User: The target is a bacterial RidA family protein: MTERIAYTFDPSTGVPPGVGPFSHAVRWGDTLYVTGQMPTDPATGTLVPGDVVVQTKQVFRNLAAVLAQFDAVLDDALMVRVYLTDFADYDRFNTEYRSWFSGPLPARTCVGSTGLAVGATVEIDLVVGLRR

The starting design is an 84-residue minibinder: GEETARRALAEVAGIFERILERKRRDPTNIPEDLDDMQRYFNQLNKIIAAEVPDPRVRDRLERRARRAHLDARRELIAIGEARR

Backbone model:
């Protein structure tokens, strides 16, 4: 039978420390639900300075670190949800976003938000299909 | 064709090893090297998709590329952690 499995990861994995009442990821069968990542330094848990492009890079590094724990890569994403605090950044964000994928692009929702934790300008969560 | 994809895989694996050799000696700027590894991995996957029409061979090469990337990424992270 399929079990719901929750995961929390040690900073030695390159994943930023957990900062609240949620898991880094939850697995159900071959589907992985990845918590929204902010552009935090995995060593300190604090926001990296910089614009949306710099912060998007850090978010994707953090997401990739979580996925690596499951032998998964960003191209395994099925759904991506993006939260931006300033939608004027949308085109610059998309240019950076595109560079992180090589195969067919996952489904995506991108919305504006009045604010994100730690003063982040971008947050991204994923649903990922794990390879058998 | 398949030979072109295999040469690309070997070349990218060599690039990963050269990055790791440099960082074993000087473990600075690790995030930029993670970004570079991701870009090379993405380029390799595009080459495999373009050059290898047989889906069984393509899947095998894609799995090898994924393993090479994930192994290199894990070692790079470990180098950064050991420095702290």
């Amino acid at each position: 039978m399929t079990e719901r499995i929750a995961y929390t990861f040690d900073p030695s994995t390159g994943v930023p420390p957990g900062v609240g009442p949620f898991s880094h990821a939850v697995r159900w069968g071959d589907t992985l639900y990845v918590t929204g990542q902010m552009p935090t330094d995995p060593a300190t848990g604090t926001l990296v300075p910089g614009d949306v492009v710099v912060q998007t890079k850090q978010v994707f590094r953090n997401l990739a670190a979580v996925l690596a724990q499951f032998d998964a890569v960003l191209d395994d994403a099925l759904m991506v949800r993006v939260y931006l605090t300033d939608f004027a950044d949308y085109d610059r964000f998309n240019t950076e976003y595109r560079s992180w994928f090589s195969g067919p692009l996952p489904a995506r929702t991108c919305v504006g938000s009045t604010g994100l934790a730690v003063g982040a300008t971008v947050e991204i969560d994923l649903v990922v299909g794990l390879r058998r | 064709g398949e030979e072109t994809a295999r040469r690309a895989l070997a070349e990218v694996a060599g690039i990963f090893e050269r990055i790791l050799e440099r960082k074993r000696r000087d473990p600075t700027n690790i995030p930029e090297d993670l970004d570079d590894m991701q870009r090379y991995f993405n380029q390799l996957n595009k080459i495999i998709a373009a050059e290898v029409p047989d889906p069984r061979v393509r899947d095998r090469l894609e799995r090898r590329a994924r393993r090479a990337h994930l192994d290199a990424r894990r070692e790079l992270i470990a180098i950064g952690e050991a420095r702290r």

Where do they meet?

Model: Binder helices 2 and 3 cover the target's helical R61, A64 and A68, the stretch from D71 to D76, and the patch from S99 to S102. The site mixes exposed nonpolar surface with charges and accessible backbone. All structures and binding effects here are model predictions, so experiments might disagree.

User: With the start as the reference, what do R67S and L70Q do in helix 3?

Model: They bring a large predicted loss. Binder R67 forms a salt bridge with target D71, and L70 rests against target A68, D71 and V73. The swaps remove both charge and hydrophobic surface, but the variant has no reliable placement to examine.

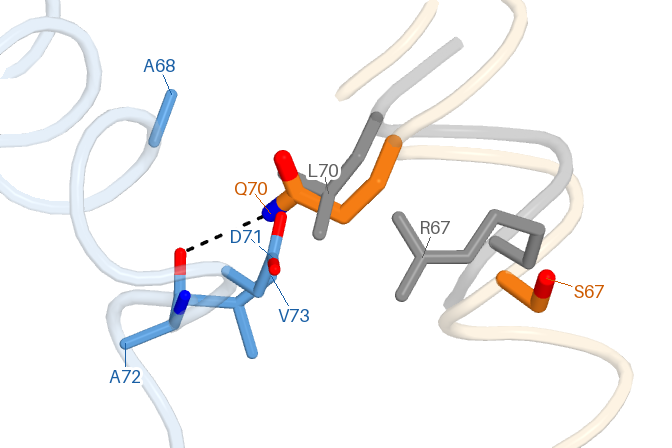
R67S and L70Q near target A68, D71 and V73, with old side chains gray, new ones orange and target residues blue. In every panel, a dashed line is a polar contact in that particular model; only those that persist from model to model count as bonds in the text.

User: What about F41V and N42L in helix 2, with R67N?

Model: The predicted loss is large, and the binding geometry uncertain. In the reference, F41 touches target V73, and N42 hydrogen-bonds to the target's S99 backbone. Leucine's side chain cannot make that bond, though the smaller valine or missing arginine could also matter.

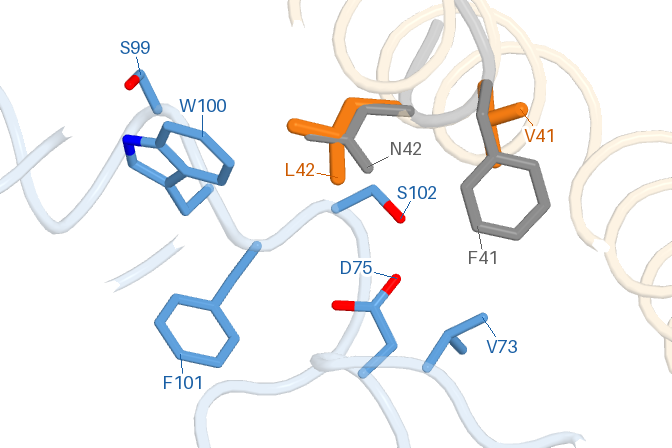
F41V and N42L beside target V73 and S99 to S102.

User: And F41L alone?

Model: This single swap gives a large predicted loss. Leucine hardly reaches target V73, suggesting that hydrophobicity is insufficient without the ring's size and shape. A new contact between binder R73 and target A65 does not compensate.

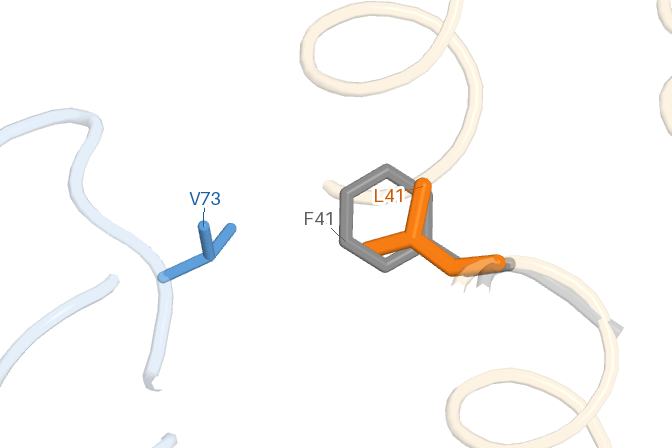
F41L beside target V73.

User: How does L70V fare?

Model: It also shows a large predicted loss. The shorter valine keeps target A68 but gives up D71 and V73, while binder R73 loses its hydrogen bond to the target's R61 backbone. Leucine's reach appears important.

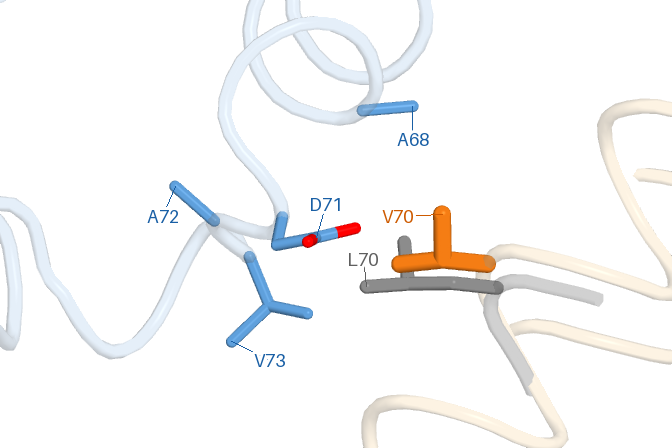
L70V near target A68, D71 and V73.

User: What follows from D35N, N45S and R73P?

Model: A large loss is predicted, with no dependable bound arrangement. D35N removes the charge that pairs with target R61, and proline may distort helix 3. Binder N45 only grazes target D75 and S102, but the effects cannot be separated.

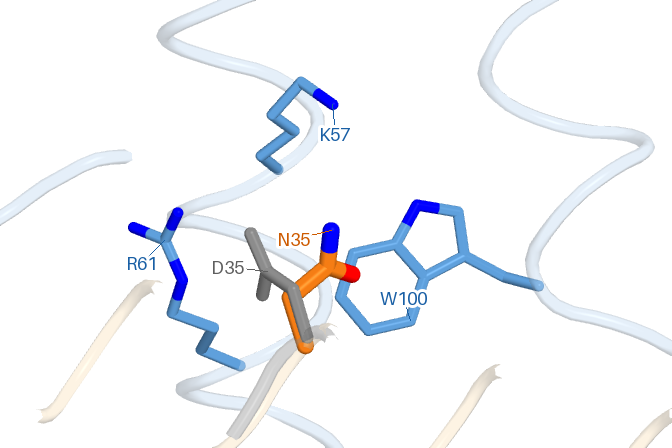
D35N overlaid on the reference pose, near target K57, R61 and W100.

User: What about N42Q with R74K?

Model: The pair produces a large predicted loss and cannot be placed reliably. Binder R74 normally bonds to the target's A68 backbone and pairs with D71. Both swaps preserve chemical character but alter reach, which may upset the hydrogen bonds at either position.

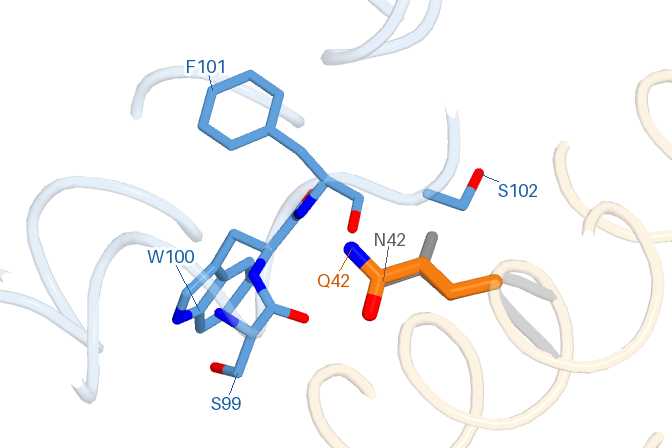
N42Q overlaid on the reference pose, beside target S99 to S102.

User: And D59I, R63A and L70R in helix 3?

Model: Their predicted loss is large, leaving the new contacts unknown. Binder D59 pairs with target R131 in the reference, while R63 has no steady partner. Losing that salt bridge, or putting a charge against target A68 and V73, could be responsible.

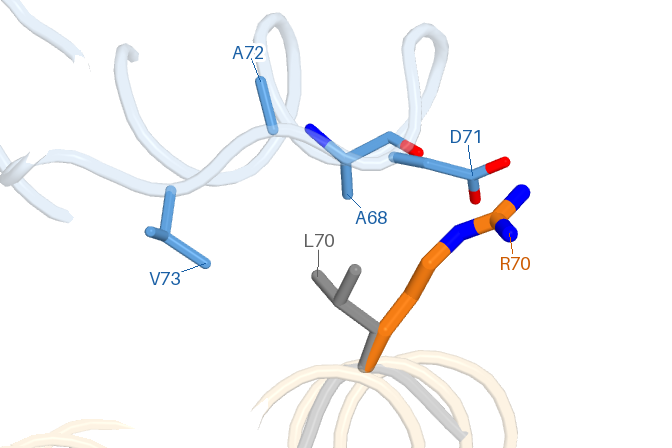
L70R overlaid on the reference pose, near target A68, D71 and V73.

User: How do Q38L, N42L and L70I compare?

Model: They give a large predicted loss without a trustworthy pose. Binder Q38 ordinarily lies against target W100. The variant alters that side chain, removes N42's hydrogen-bonding amide and changes the branching at position 70, so no single cause stands out.

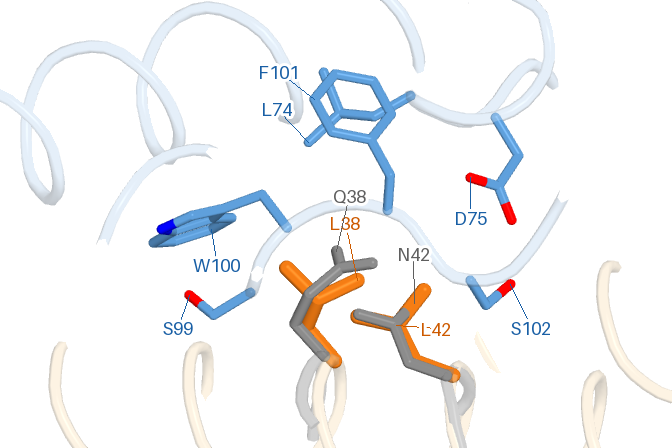
Q38L and N42L near target D75, S99 and W100.

User: What does R66K do in helix 3?

Model: It yields a large predicted gain and becomes the reference. Lysine keeps the salt bridge to target D76, the bond to D71's backbone and the V73 contact, and adds A72. It also escapes arginine's closeness to target R131, so reduced repulsion is a plausible explanation. Elsewhere, binder R39 no longer sits near the like-charged target K57, and binder R73 trades its bond to target R61 for contact with A65.

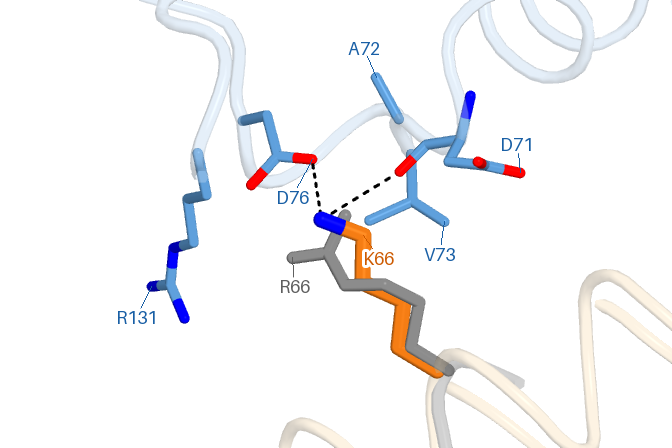
R66K among target D71, V73, D76 and R131.

User: From there, what about K66M, R73D and R84Q?

Model: A large predicted loss follows, with the placement unresolved. Methionine cannot form the salt bridge to target D76, and aspartate seems poorly suited to target A64 and A65. The binder's terminal R84, which touches target A43, changes too.

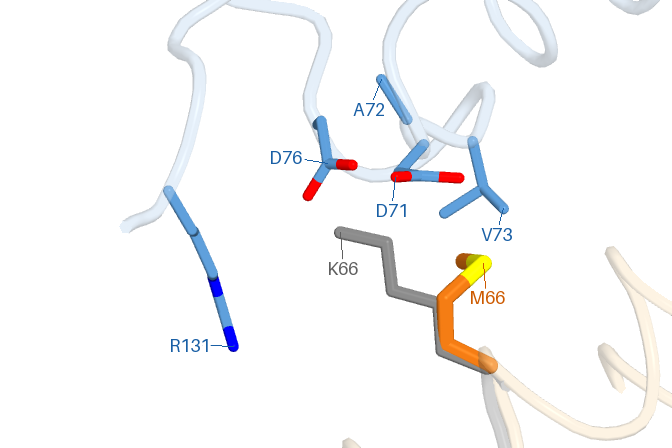
K66M overlaid on the reference pose, near target V73, D76 and R131.

User: And L20R with L70E?

Model: The result is a large predicted loss and no clear binding mode. Glutamate would put negative charge beside target D71. Binder L20, in helix 1, has no steady target contact, so any harm there might come through folding.

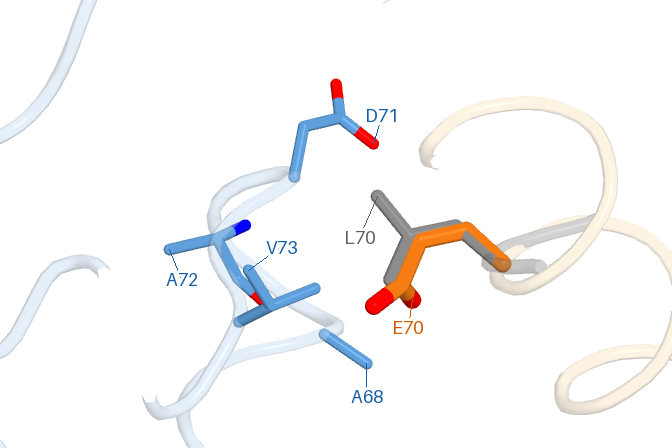
L70E overlaid on the reference pose, near target A68, D71 and V73.

User: What happens with H69Y and R73F in helix 3?

Model: There is a predicted gain, and both swaps join the reference. Tyrosine settles against target V73, which histidine only brushes, while phenylalanine covers target A68 as well as A64 and A65. Aromatic rings plausibly suit this nonpolar surface, though neither swap is tested alone. Target R61 also gains a hydrogen bond from the binder's P31 backbone and a contact with binder L34.

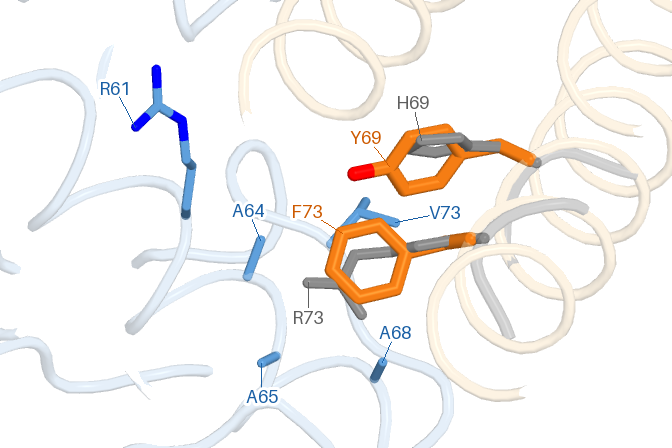
H69Y and R73F beside target A64, A65, A68 and V73.

User: How about R63D?

Model: Predicted binding is about unchanged, so the reference stays. Aspartate gives this previously unengaged position a salt bridge to target R132, while binder L34 loses target R61. An added charge pair need not bring a net benefit.

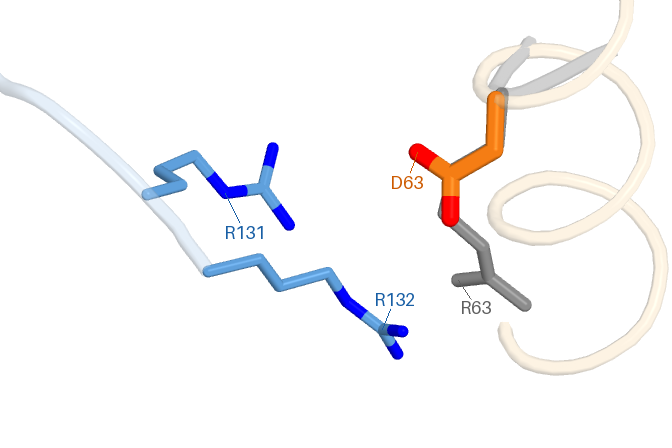
R63D near target R131 and R132.

User: And R74V?

Model: The prediction is roughly level, and R74 stays. Valine gives up the bond to the target's A68 backbone and the D71 salt bridge, and the binder's L34 contact also disappears. These interactions seem dispensable in this reference.

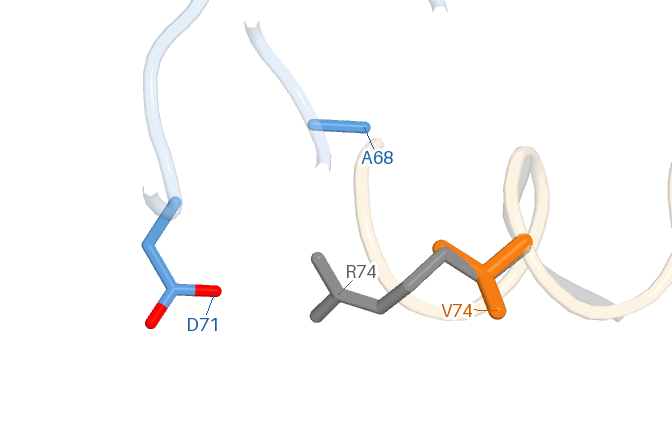
R74V beside target A68 and D71.

User: What does T4A do in helix 1?

Model: It makes essentially no predicted difference and is not kept. Neither threonine nor alanine steadily contacts the target.

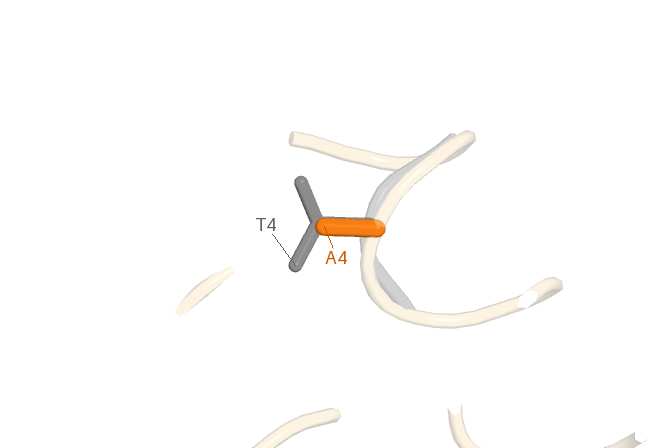
T4A, with no target residue close enough to draw.

User: What about D33A, K46R and R83A?

Model: Together they give a predicted gain and form the new reference. In helix 2, R46 keeps lysine's contact with target S102 and adds a hydrogen bond to the F101 backbone, although binder L34 loses target R61. The new bond may help, but the alanines, despite lacking steady target contacts, could contribute through helix stability.

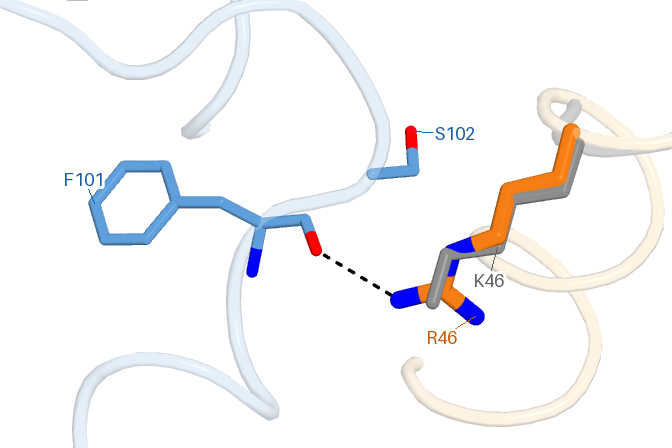
K46R beside target F101 and S102.

User: How do P31D and N42H fare in helix 2?

Model: They lead to a predicted loss. Aspartate replaces a backbone hydrogen bond to target R61 with a salt bridge. Histidine keeps the bond to target S99, adds one to W100's backbone and touches more of that patch. These richer contacts do not explain the outcome.

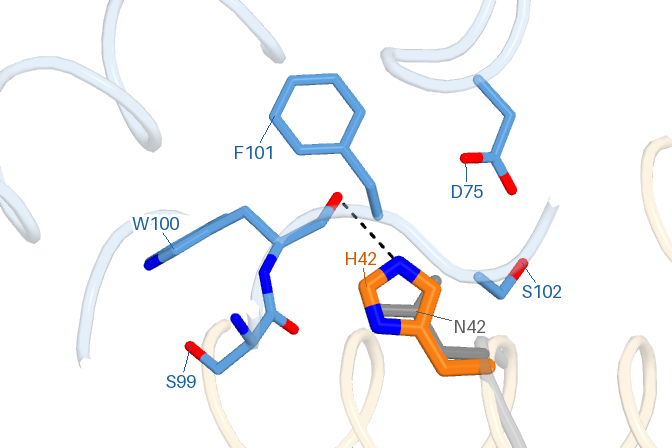
N42H near target D75 and S99 to S102.

User: And P31K alone?

Model: Its predicted effect is about neutral, so proline stays. Lysine pairs with target D41 and hydrogen-bonds to target Q58, but loses the backbone bond to R61 and brings like charge near it. These effects may cancel.

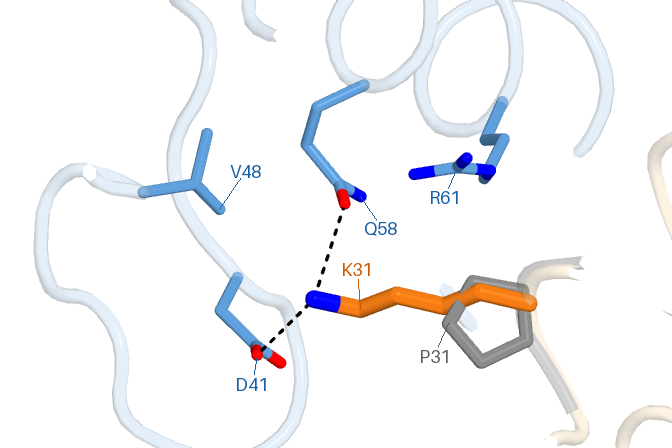
P31K among target D41, Q58 and R61.

User: What about N42Y with K66L?

Model: That variant carries a large predicted loss. Tyrosine bonds to the target's F101 backbone instead of S99, and leucine cannot pair with target D76. Binder R46 also loses its bond to target F101, and binder L70 loses target V73. Either swap could be responsible.

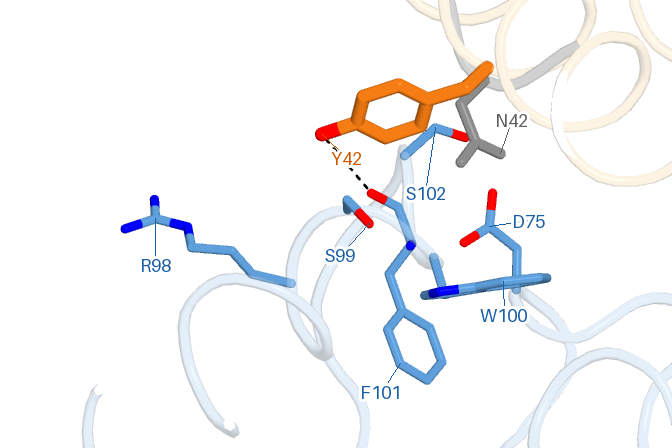
N42Y near target S99, F101 and S102.

User: Which design is best overall?

Model: The one carrying D33A, K46R, R66K, H69Y, R73F and R83A, which shows a large predicted gain over the start and a confidently modelled interface.

Its sequence is: GEETARRALAEVAGIFERILERKRRDPTNIPEALDDMQRYFNQLNRIIAAEVPDPRVRDRLERRAKRAYLDAFRELIAIGEAAR

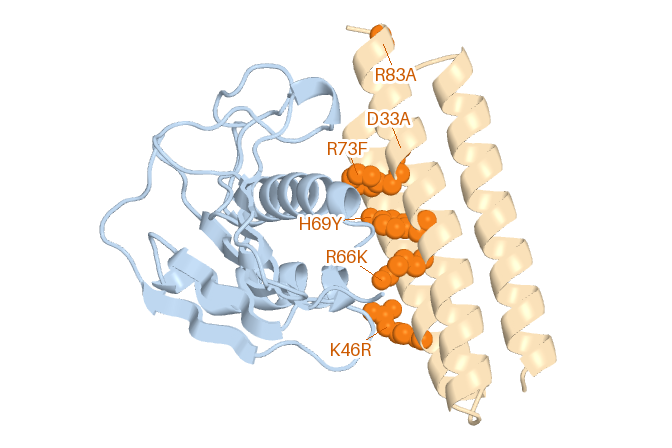
The whole complex, with the target pale blue, the binder pale orange and side chains that differ from the start as orange spheres.

User: What does this target want from a binder?

Model: The predictions favor a hydrophobic center, with binder F41, Y69 and L70 around target V73, and binder F73 over target A64, A65 and A68. Single swaps give the firmest evidence: phenylalanine over leucine at 41, leucine over valine at 70, and lysine over arginine at 66, where the charge reaches target D76 without crowding R131.

Around that center, the favored design uses binder N42 and R46 to hydrogen-bond to the target backbone at S99 and F101, D35 to pair with target R61, and Q38 to lie against target W100. Support for these comes only from combined swaps, although every variant replacing N42 shows a predicted loss. Binder positions 4, 31, 63 and 74 each tolerate a single swap.

The predictions argue against shrinking binder F41 or L70, putting polar or charged residues at 70, removing the charge at 66, or assuming that extra salt bridges at the edge will strengthen binding.